Student: The target is a YlxR family protein from a Chloroflexota bacterium.

Target sequence: MSVAPTVATGPERTCVGCRTVRPKRELIRIVLPAEGPAALDPTGKRNGRGAYLCRRTGTTCLAQARRRRVLVRALRTTSDRIDWDSLAAELDTVPPEVLTSQR

Starting binder: QSLSELLEERYPNKYMEFTIEIQDLQDRGKKEELVRYYERFVSENPEVVERYGESMERHFELMYERFYYQ

A model of the two together, with the target as the first chain:
């Protein structure tokens, strides 16, 4: 009998800061909308290019993504579209995981 | 110099770029673009494919299947 590969039933994404693969419920999406600065996208449904950061360590992972210029590359943009202090402050307020009342 | 820094500067950065792009294409519903991007990336990055090809194929298949399963 072979062991079937463990496949997560929910989607996974890679945090652009720490490069860890996690279930989407443990990550928060940053979206670059058509106009205006990059913003949190907690539901993941906003239009635009996106990238993910860990919810639990969001400000640390944001700093890593900034330092390595990964976030600007992922969003295909420049630093003037990203208010780093505002994103960090918002990330401090997000819960560490999306509520699990999923059916 | 950390091992982590060395690994990040060789092939992992390009593999990371791949994973981010296919995730974003899937998030934005770009099914045909996902296939074209995968084919182009594989064609243009033989060294990354040699090292990460099985993982790349698995990630692509998972992202592509998500178009049919939500």
């Amino acid at each position: 009998m072979s062991v079937a590969p463990t496949v997560a039933t929910g989607p996974e994404r890679t945090c652009v800061g720490c490069r860890t693969v996690r279930p989407k419920r443990e990550l928060i999406r940053i979206v670059l909308p058509a106009e205006g600065p990059a913003a949190l996208d907690p539901t993941g449904k906003r239009n635009g290019r996106g990238a993910y950061l860990c919810r639990r360590t969001g400000t640390t992972c944001l700093a890593q993504a900034r330092r390595r210029r990964v976030l600007v590359r992922a969003l295909r943009t420049t630093s003037d579209r990203i208010d780093w202090d505002s994103l960090a402050a918002e990330l401090d307020t997000v819960p560490p995981e999306v509520l699990t009342s999923q059916r | 110099q950390s091992l982590s820094e060395l690994l990040e500067e060789r092939y992992p950065n390009k593999y990371m770029e791949f994973t981010i792009e296919i995730q974003d294409l899937q998030d934005r519903g770009k099914k045909e673009e996902l296939v074209r991007y995968y084919e182009r990336f594989v064609s243009e990055n033989p060294e990354v494919v040699e090292r990460y090809g099985e993982s790349m194929e698995r990630h692509f298949e998972l992202m592509y299947e998500r178009f049919y399963y939500q």

Tutor: None of these binders has been made or tested, so every structure and binding effect here is a prediction.

Student: Is Q23E in the binder deleterious to binding?

Tutor: No, it is predicted to be highly advantageous, and this design becomes the reference. Q23, in the binder's first helix, rests against target R13 and hydrogen bonds to target T14, including its backbone. E23 keeps all of that and also packs against T14. Glutamate has nearly the same shape, and its negative charge probably suits this arginine-rich surface.

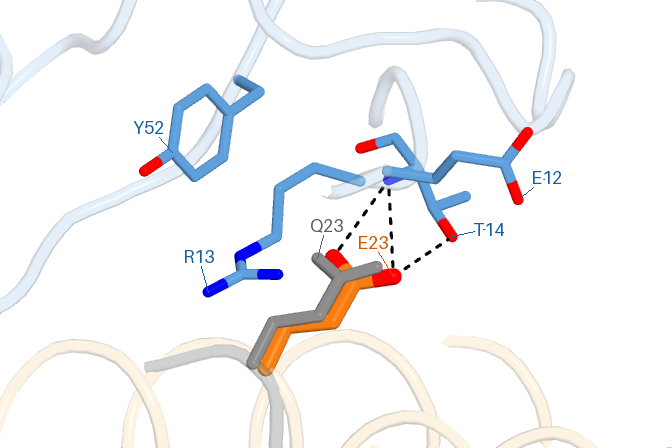
Q23E beside target E12, R13, T14 and Y52, with the old side chain in gray, the new one in orange and target residues in blue. In every panel, a dashed line is a polar contact in that particular model; the discussion ignores those that don't recur across predictions.

Student: Evaluate E17D: better binder, worse binder, or equivalent?

Tutor: A better binder, as modelled. E17, also in the first helix, only grazes target R73, whereas D17 packs against it and forms a salt bridge. The charge is unchanged, so the shorter side chain seems to position it better. D17 joins E23 in the reference.

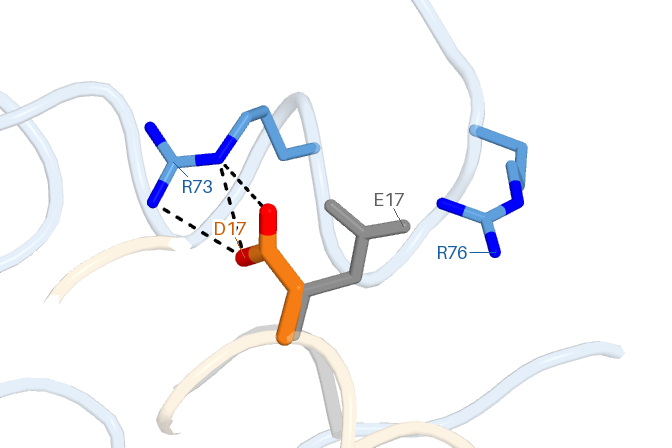
E17D with target R73 and R76.

Student: Which direction does the affinity move with D27V?

Tutor: Sharply downward, in the prediction. D27, further along that helix, forms salt bridges with target R13 and K24, and both packs against and hydrogen bonds to target Y52. Valine can offer neither the charge nor the hydrogen bond, which may be why no reliable binding arrangement emerges.

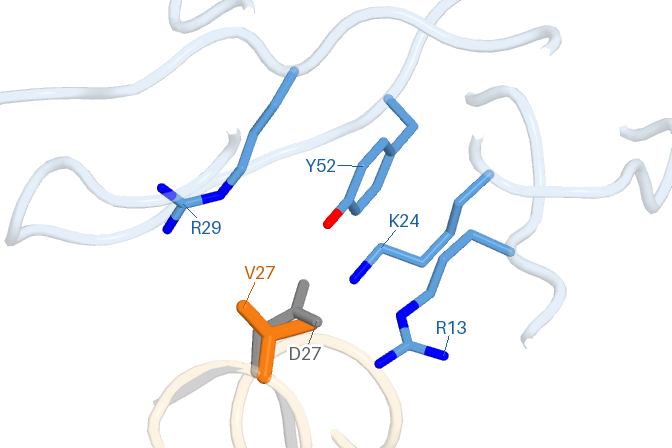
D27V laid onto the earlier design's pose, near target R13, K24, R29 and Y52.

Student: Is the combination of M16I, D17E, D27S and R28Q deleterious?

Tutor: Yes, it is predicted to be severely so. In the reference, M16 lies against target T14, V16 and R19, D17 pairs with R73, and R28 sits by the like-charged R49 of the target. This design cannot be placed with confidence. Losing the D27 salt bridges is a plausible cause, but four simultaneous swaps leave the blame uncertain.

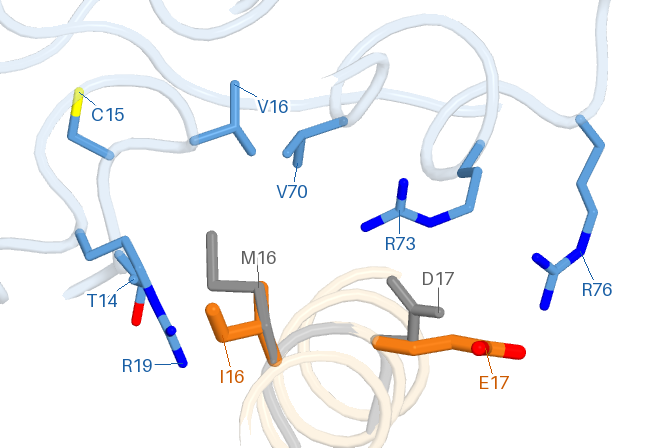
M16I and D17E laid onto the earlier design's pose, near target T14, V16, R19 and R73.

Student: How does E21D rate: better, worse, or equivalent?

Tutor: A far worse binder, by prediction. E21, in the first helix, forms salt bridges with two target loop residues, R49 and R76. With aspartate, the binder's placement becomes uncertain. It has the same charge but one carbon less, so I infer that it cannot reach both arginines. The shortening that helps at position 17 hurts here.

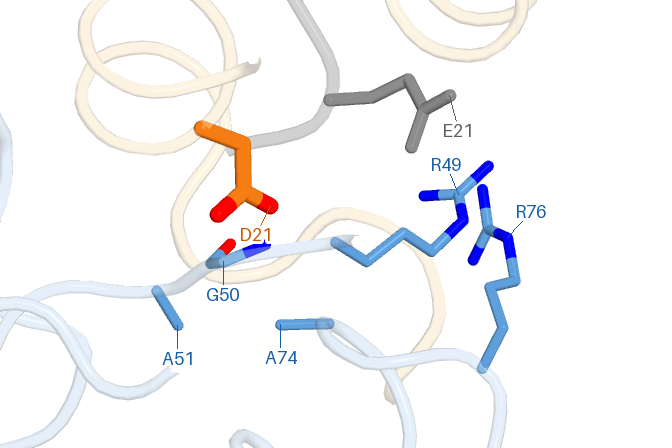
E21D laid onto the earlier design's pose, near target R49 and R76.

Student: Where does the affinity go with Y15D, E23W, K31I and H59Q?

Tutor: The computed affinity falls steeply. Binder Y15 and K31 have no consistent contact with the target, and H59 just brushes target T14. E23 is the heavily engaged one, and tryptophan replaces its carboxylate with a bulky ring. That could explain the lack of a dependable pose, though the other swaps may contribute.

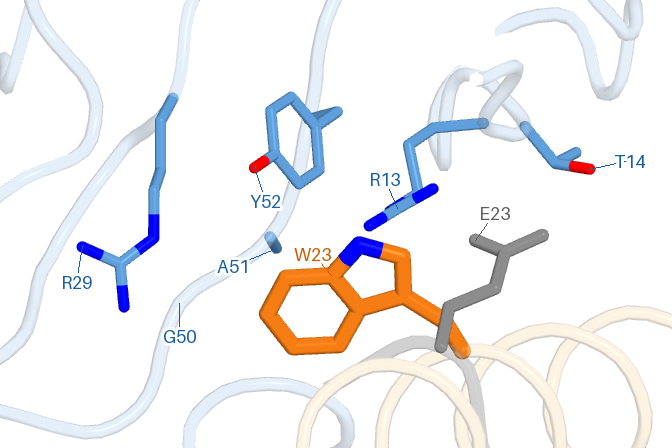
E23W with target R13, T14, R29 and Y52.

Student: Do N13S, D17H, E21P and R58N together harm binding?

Tutor: Yes, badly, according to the prediction, and no convincing complex forms. In the reference, N13 lightly touches target R73 and R58 makes no steady contact. The swaps at 17 and 21 remove the acids that pair with target R73, R49 and R76, and proline also tends to disrupt a helix. Any of these might matter.

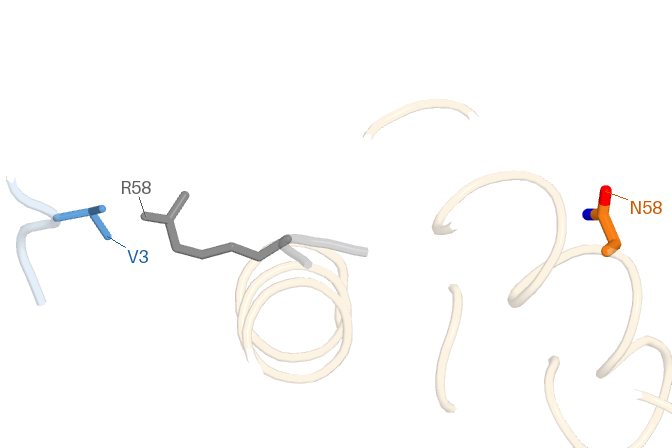
R58N laid onto the earlier design's pose, with target V3.

Student: Evaluate D24T against the reference.

Tutor: A much worse binder in the model. D24, in the first helix, has a salt bridge to target R49 and a hydrogen bond to the backbone of target G50. T24 hardly reaches either, and binder I20 also loses its packing against target T14. This loop appears to need a carboxylate, for which a small hydroxyl is a poor substitute.

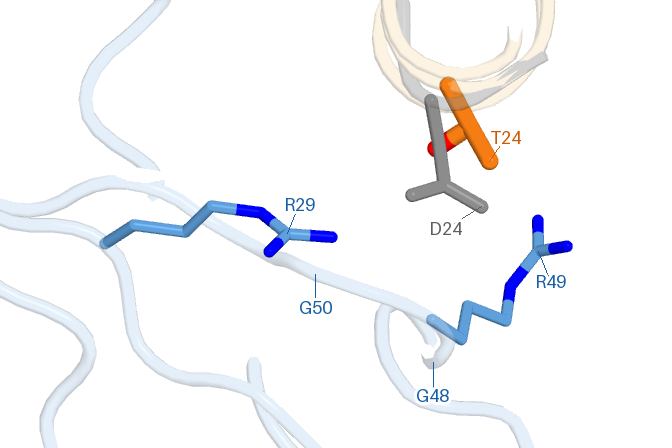
D24T with target R29, G48, R49 and G50.

Student: Which way does the affinity move with E23W, V42M, H59F and R66K?

Tutor: Far downward, as predicted, with no trustworthy pose. Binder V42 has no stable target contact, H59 has very little, and R66, in the third helix, rests on target P11. E23W again takes away the glutamate that bonds to target T14. Its presence in two such results is suggestive, but neither isolates it.

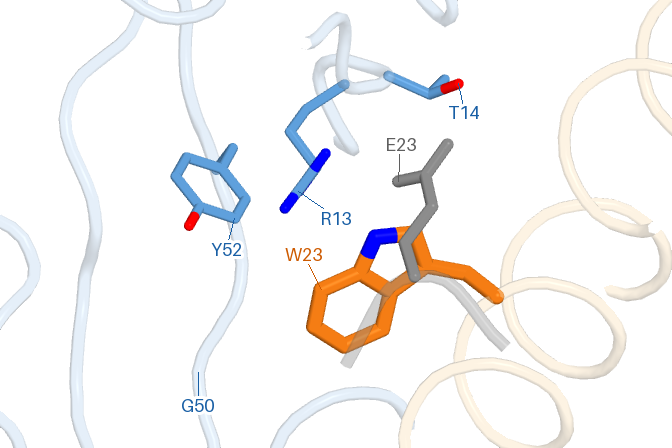
E23W with target R13, T14, G50 and Y52.

Student: Is it deleterious to combine M16I, D17E, S55E and M63K?

Tutor: Yes, it is expected to weaken binding. I16 keeps only R19 of methionine's three target partners, E17 gives up the salt bridge to target R73, and binder I20 loses target A74. Position 55 makes no steady contact either way. Where M63 skims the target, K63 hydrogen bonds to the backbone of E12 but brings a positive charge near R13. The binder still docks, which hints that M16I and D17E alone do not explain the lost pose when they accompany D27S and R28Q.

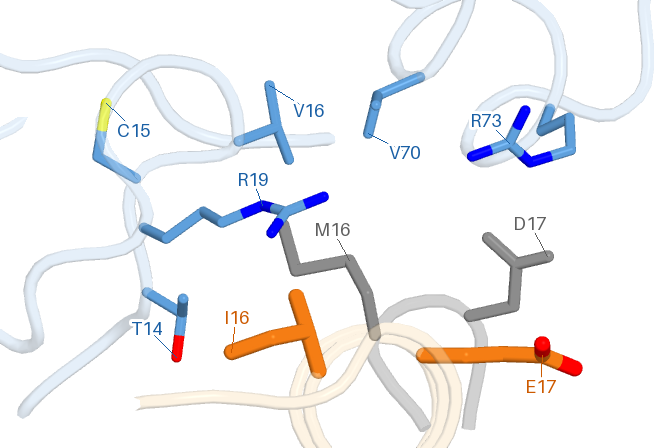
M16I and D17E with target T14, V16, R19 and R73.

Student: Is M16D a better binder, a worse one, or equivalent?

Tutor: Worse, by prediction. D16 gains salt bridges with target R19 and R68, but gives up methionine's packing against T14, V16 and R19, and binder I20 slips off target T14. The new ion pairs apparently do not repay the lost nonpolar contact. Even on a positively charged target, an extra acid can be a poor trade.

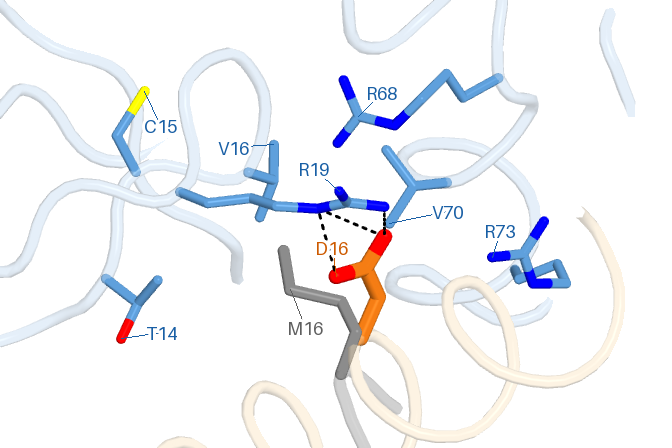
M16D with target T14, V16, R19 and R68.

Student: In which direction does D27N take the affinity?

Tutor: A long way down, in the model, and the pose is no longer credible. Asparagine is about the size of aspartate and can still hydrogen bond, but it cannot form the salt bridges to target R13 and K24. Taken with D27V, this points to the negative charge as what position 27 needs.

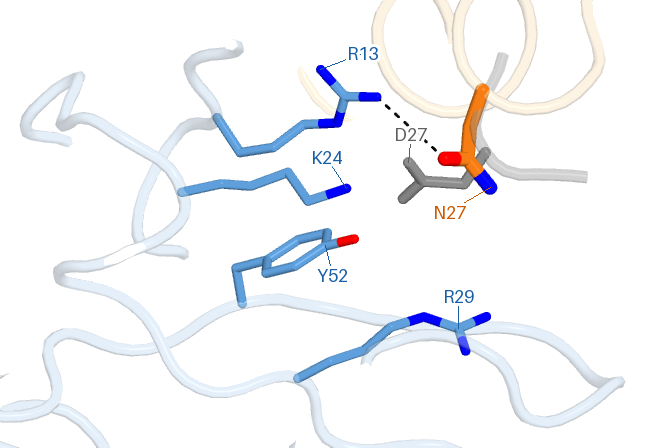
D27N with target R13, K24, R29 and Y52.

Student: Are E21R, D24E, Q26N and R58K deleterious as a set?

Tutor: Yes, the predicted damage is large, leaving no well-defined complex. E21R puts a positive charge where an acid pairs with target R49 and R76. D24E lengthens the side chain fitted to target R49 and G50, and Q26N shortens one that hydrogen bonds to target R13. Binder R58 has no regular partner. The charge reversal is my main suspect, though it is not tried alone.

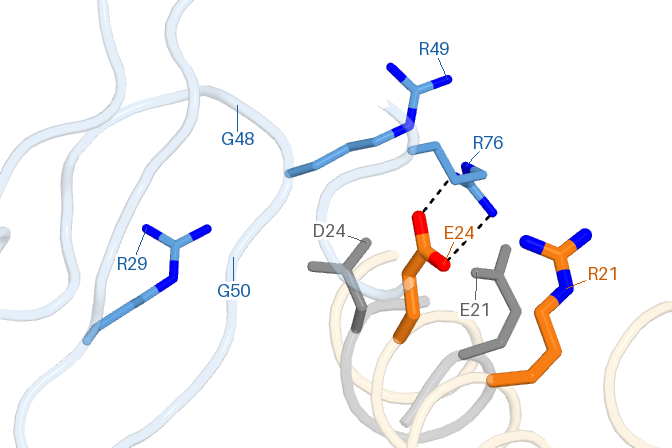
D24E and E21R with target G48, R49, G50 and R76.

Student: Evaluate E23R: better, worse, or the same?

Tutor: Far worse, as computed, with no reliable placement on the target. E23 lies against target R13 and hydrogen bonds to T14. Arginine is longer, cannot accept a hydrogen bond from the backbone as glutamate can, and would probably be repelled by R13.

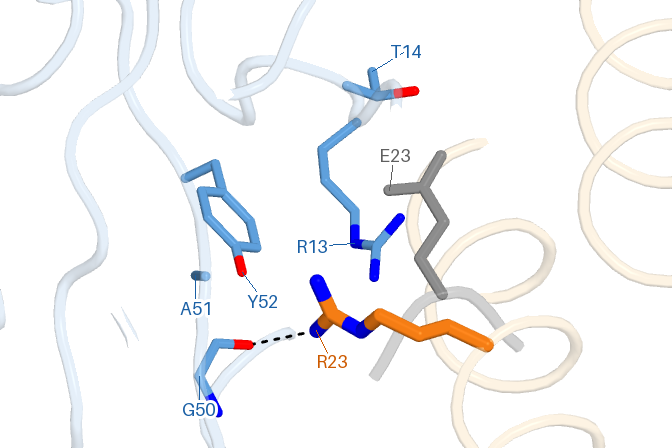
E23R with target R13, T14, G50 and Y52.

Student: What happens to the affinity with P12F?

Tutor: The predicted affinity moves upward. P12, in the first helix, has no lasting target contact, while F12 packs against target R19, and aromatic rings often sit well on arginine. Meanwhile binder M16 loses target T14 and V16, and I20 loses A74, so the contacts alone do not clearly explain the gain. Removing a proline may also help the helix. F12 enters the reference.

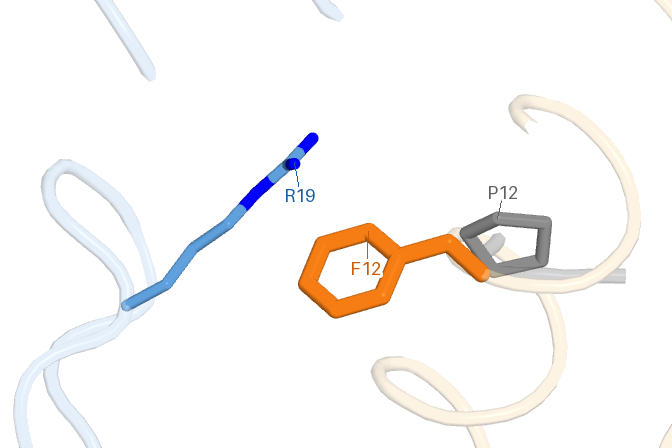
P12F with target R19.

Student: Is I20V deleterious to binding?

Tutor: No, it is predicted to be about neutral. Both side chains pack against target V16 from the first helix, so isoleucine's extra carbon seems to add little. The reference keeps I20.

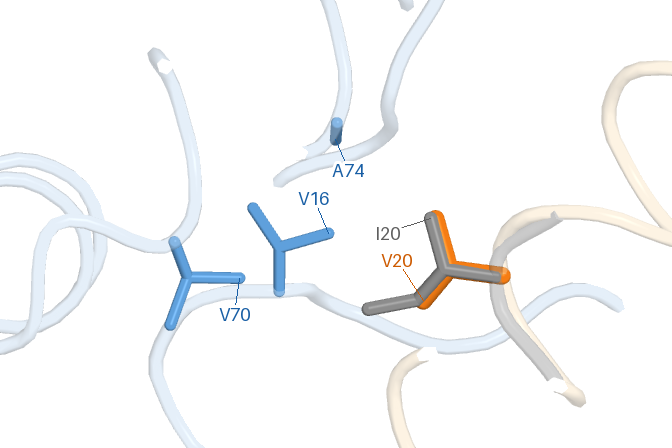
I20V with target V16, V70 and A74.

Student: Does E23S make a better, worse, or equivalent binder?

Tutor: A much worse one, in the prediction. S23 still touches target R13, but the packing and hydrogen bonds with T14 are gone. Serine is probably too short. Glutamine and glutamate both span the gap, so this position seems to need reach and a hydrogen-bond acceptor, with negative charge an added benefit.

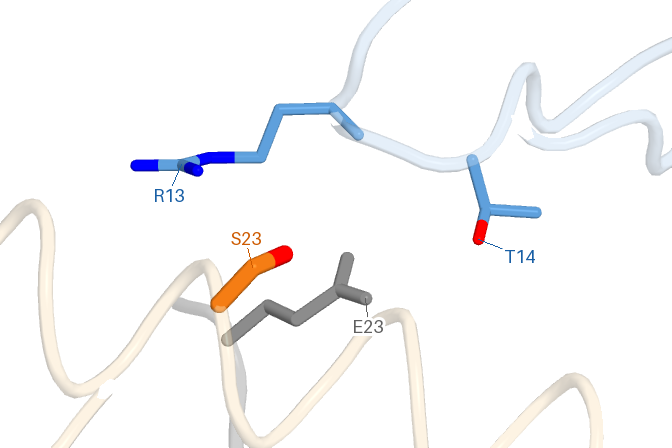
E23S with target R13 and T14.

Student: Which way do K14I, D17E, E23P and Y68F send the affinity?

Tutor: Steeply downward, as modelled. Binder positions 14 and 68 stay out of steady contact. E17 loses target R73, and P23 retains R13 but lets go of T14. The binder shifts: its D27 gains a salt bridge to target R29 and its R58 meets target E12, including a bond between backbones. But Q26 loses its hydrogen bond to target R13, D27 its packing on Y52, and R66 its packing on P11. The new contacts evidently do not compensate, though no single swap can be blamed.

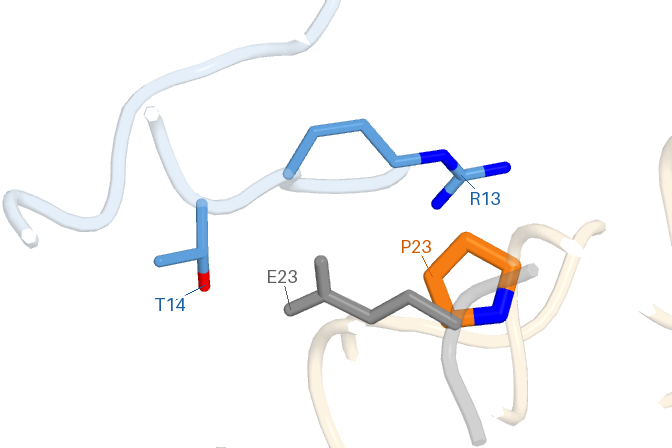
E23P with target R13 and T14.

Student: Is the combination of F12Q, T19I, I20Y and R36E deleterious?

Tutor: No, it is predicted to be advantageous, and all four swaps pass into the reference. I19 packs against target T14, which T19 only grazes. Y20 covers target T14, V16 and V70, where I20 reaches just V16. Q12 keeps only a faint touch on target R19, and position 36, in the second helix, has no steady contact before or after. Broader packing is a plausible source of the gain, but the credit belongs to the group.

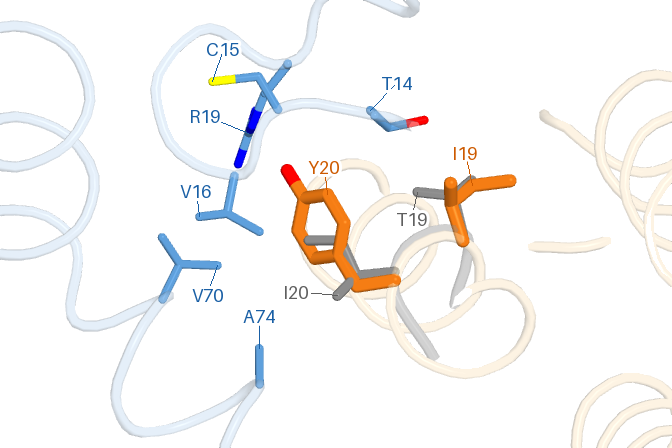
I20Y and T19I with target T14, V16, R19 and V70.

Student: Which design is best overall?

Tutor: That last one. It carries P12Q, E17D, T19I, I20Y, Q23E and R36E, has a confidently modelled interface, and is predicted to bind far better than the starting binder.

Final binder: QSLSELLEERYQNKYMDFIYEIEDLQDRGKKEELVEYYERFVSENPEVVERYGESMERHFELMYERFYYQ

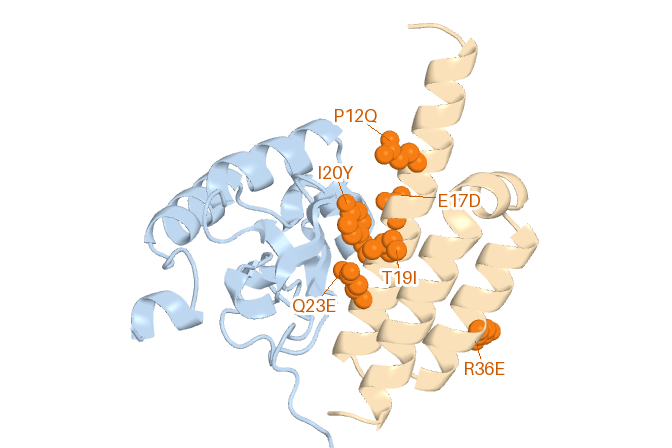
The whole final complex, with the target in pale blue, the binder in pale orange and side chains that differ from the start as orange spheres.

Student: So what does this target want from a binder?

Tutor: The predictions favor a helix that presents acids of particular lengths to the target's arginines. Binder D17 pairs with R73, E21 with R49 and R76, D24 with R49 and the G50 backbone, and D27 with R13 and Y52. Position 23 does best as glutamate, lying against target R13 and hydrogen bonding to T14.

Beside those acids, they favor packing: binder M16 on target R19 and, as part of a group of swaps, I19 and Y20 over the target's T14, V16 and V70 patch. Binder N13, Q26 and R66 add contacts with target R19, R13 and P11, respectively.

They disfavor removing the charge at 24 or 27, shortening 21, lengthening 17, placing a short or positive side chain at 23, and replacing the methionine at 16 with aspartate. Negative charge appears to help where the side chain's length fits its partner and no useful packing is sacrificed.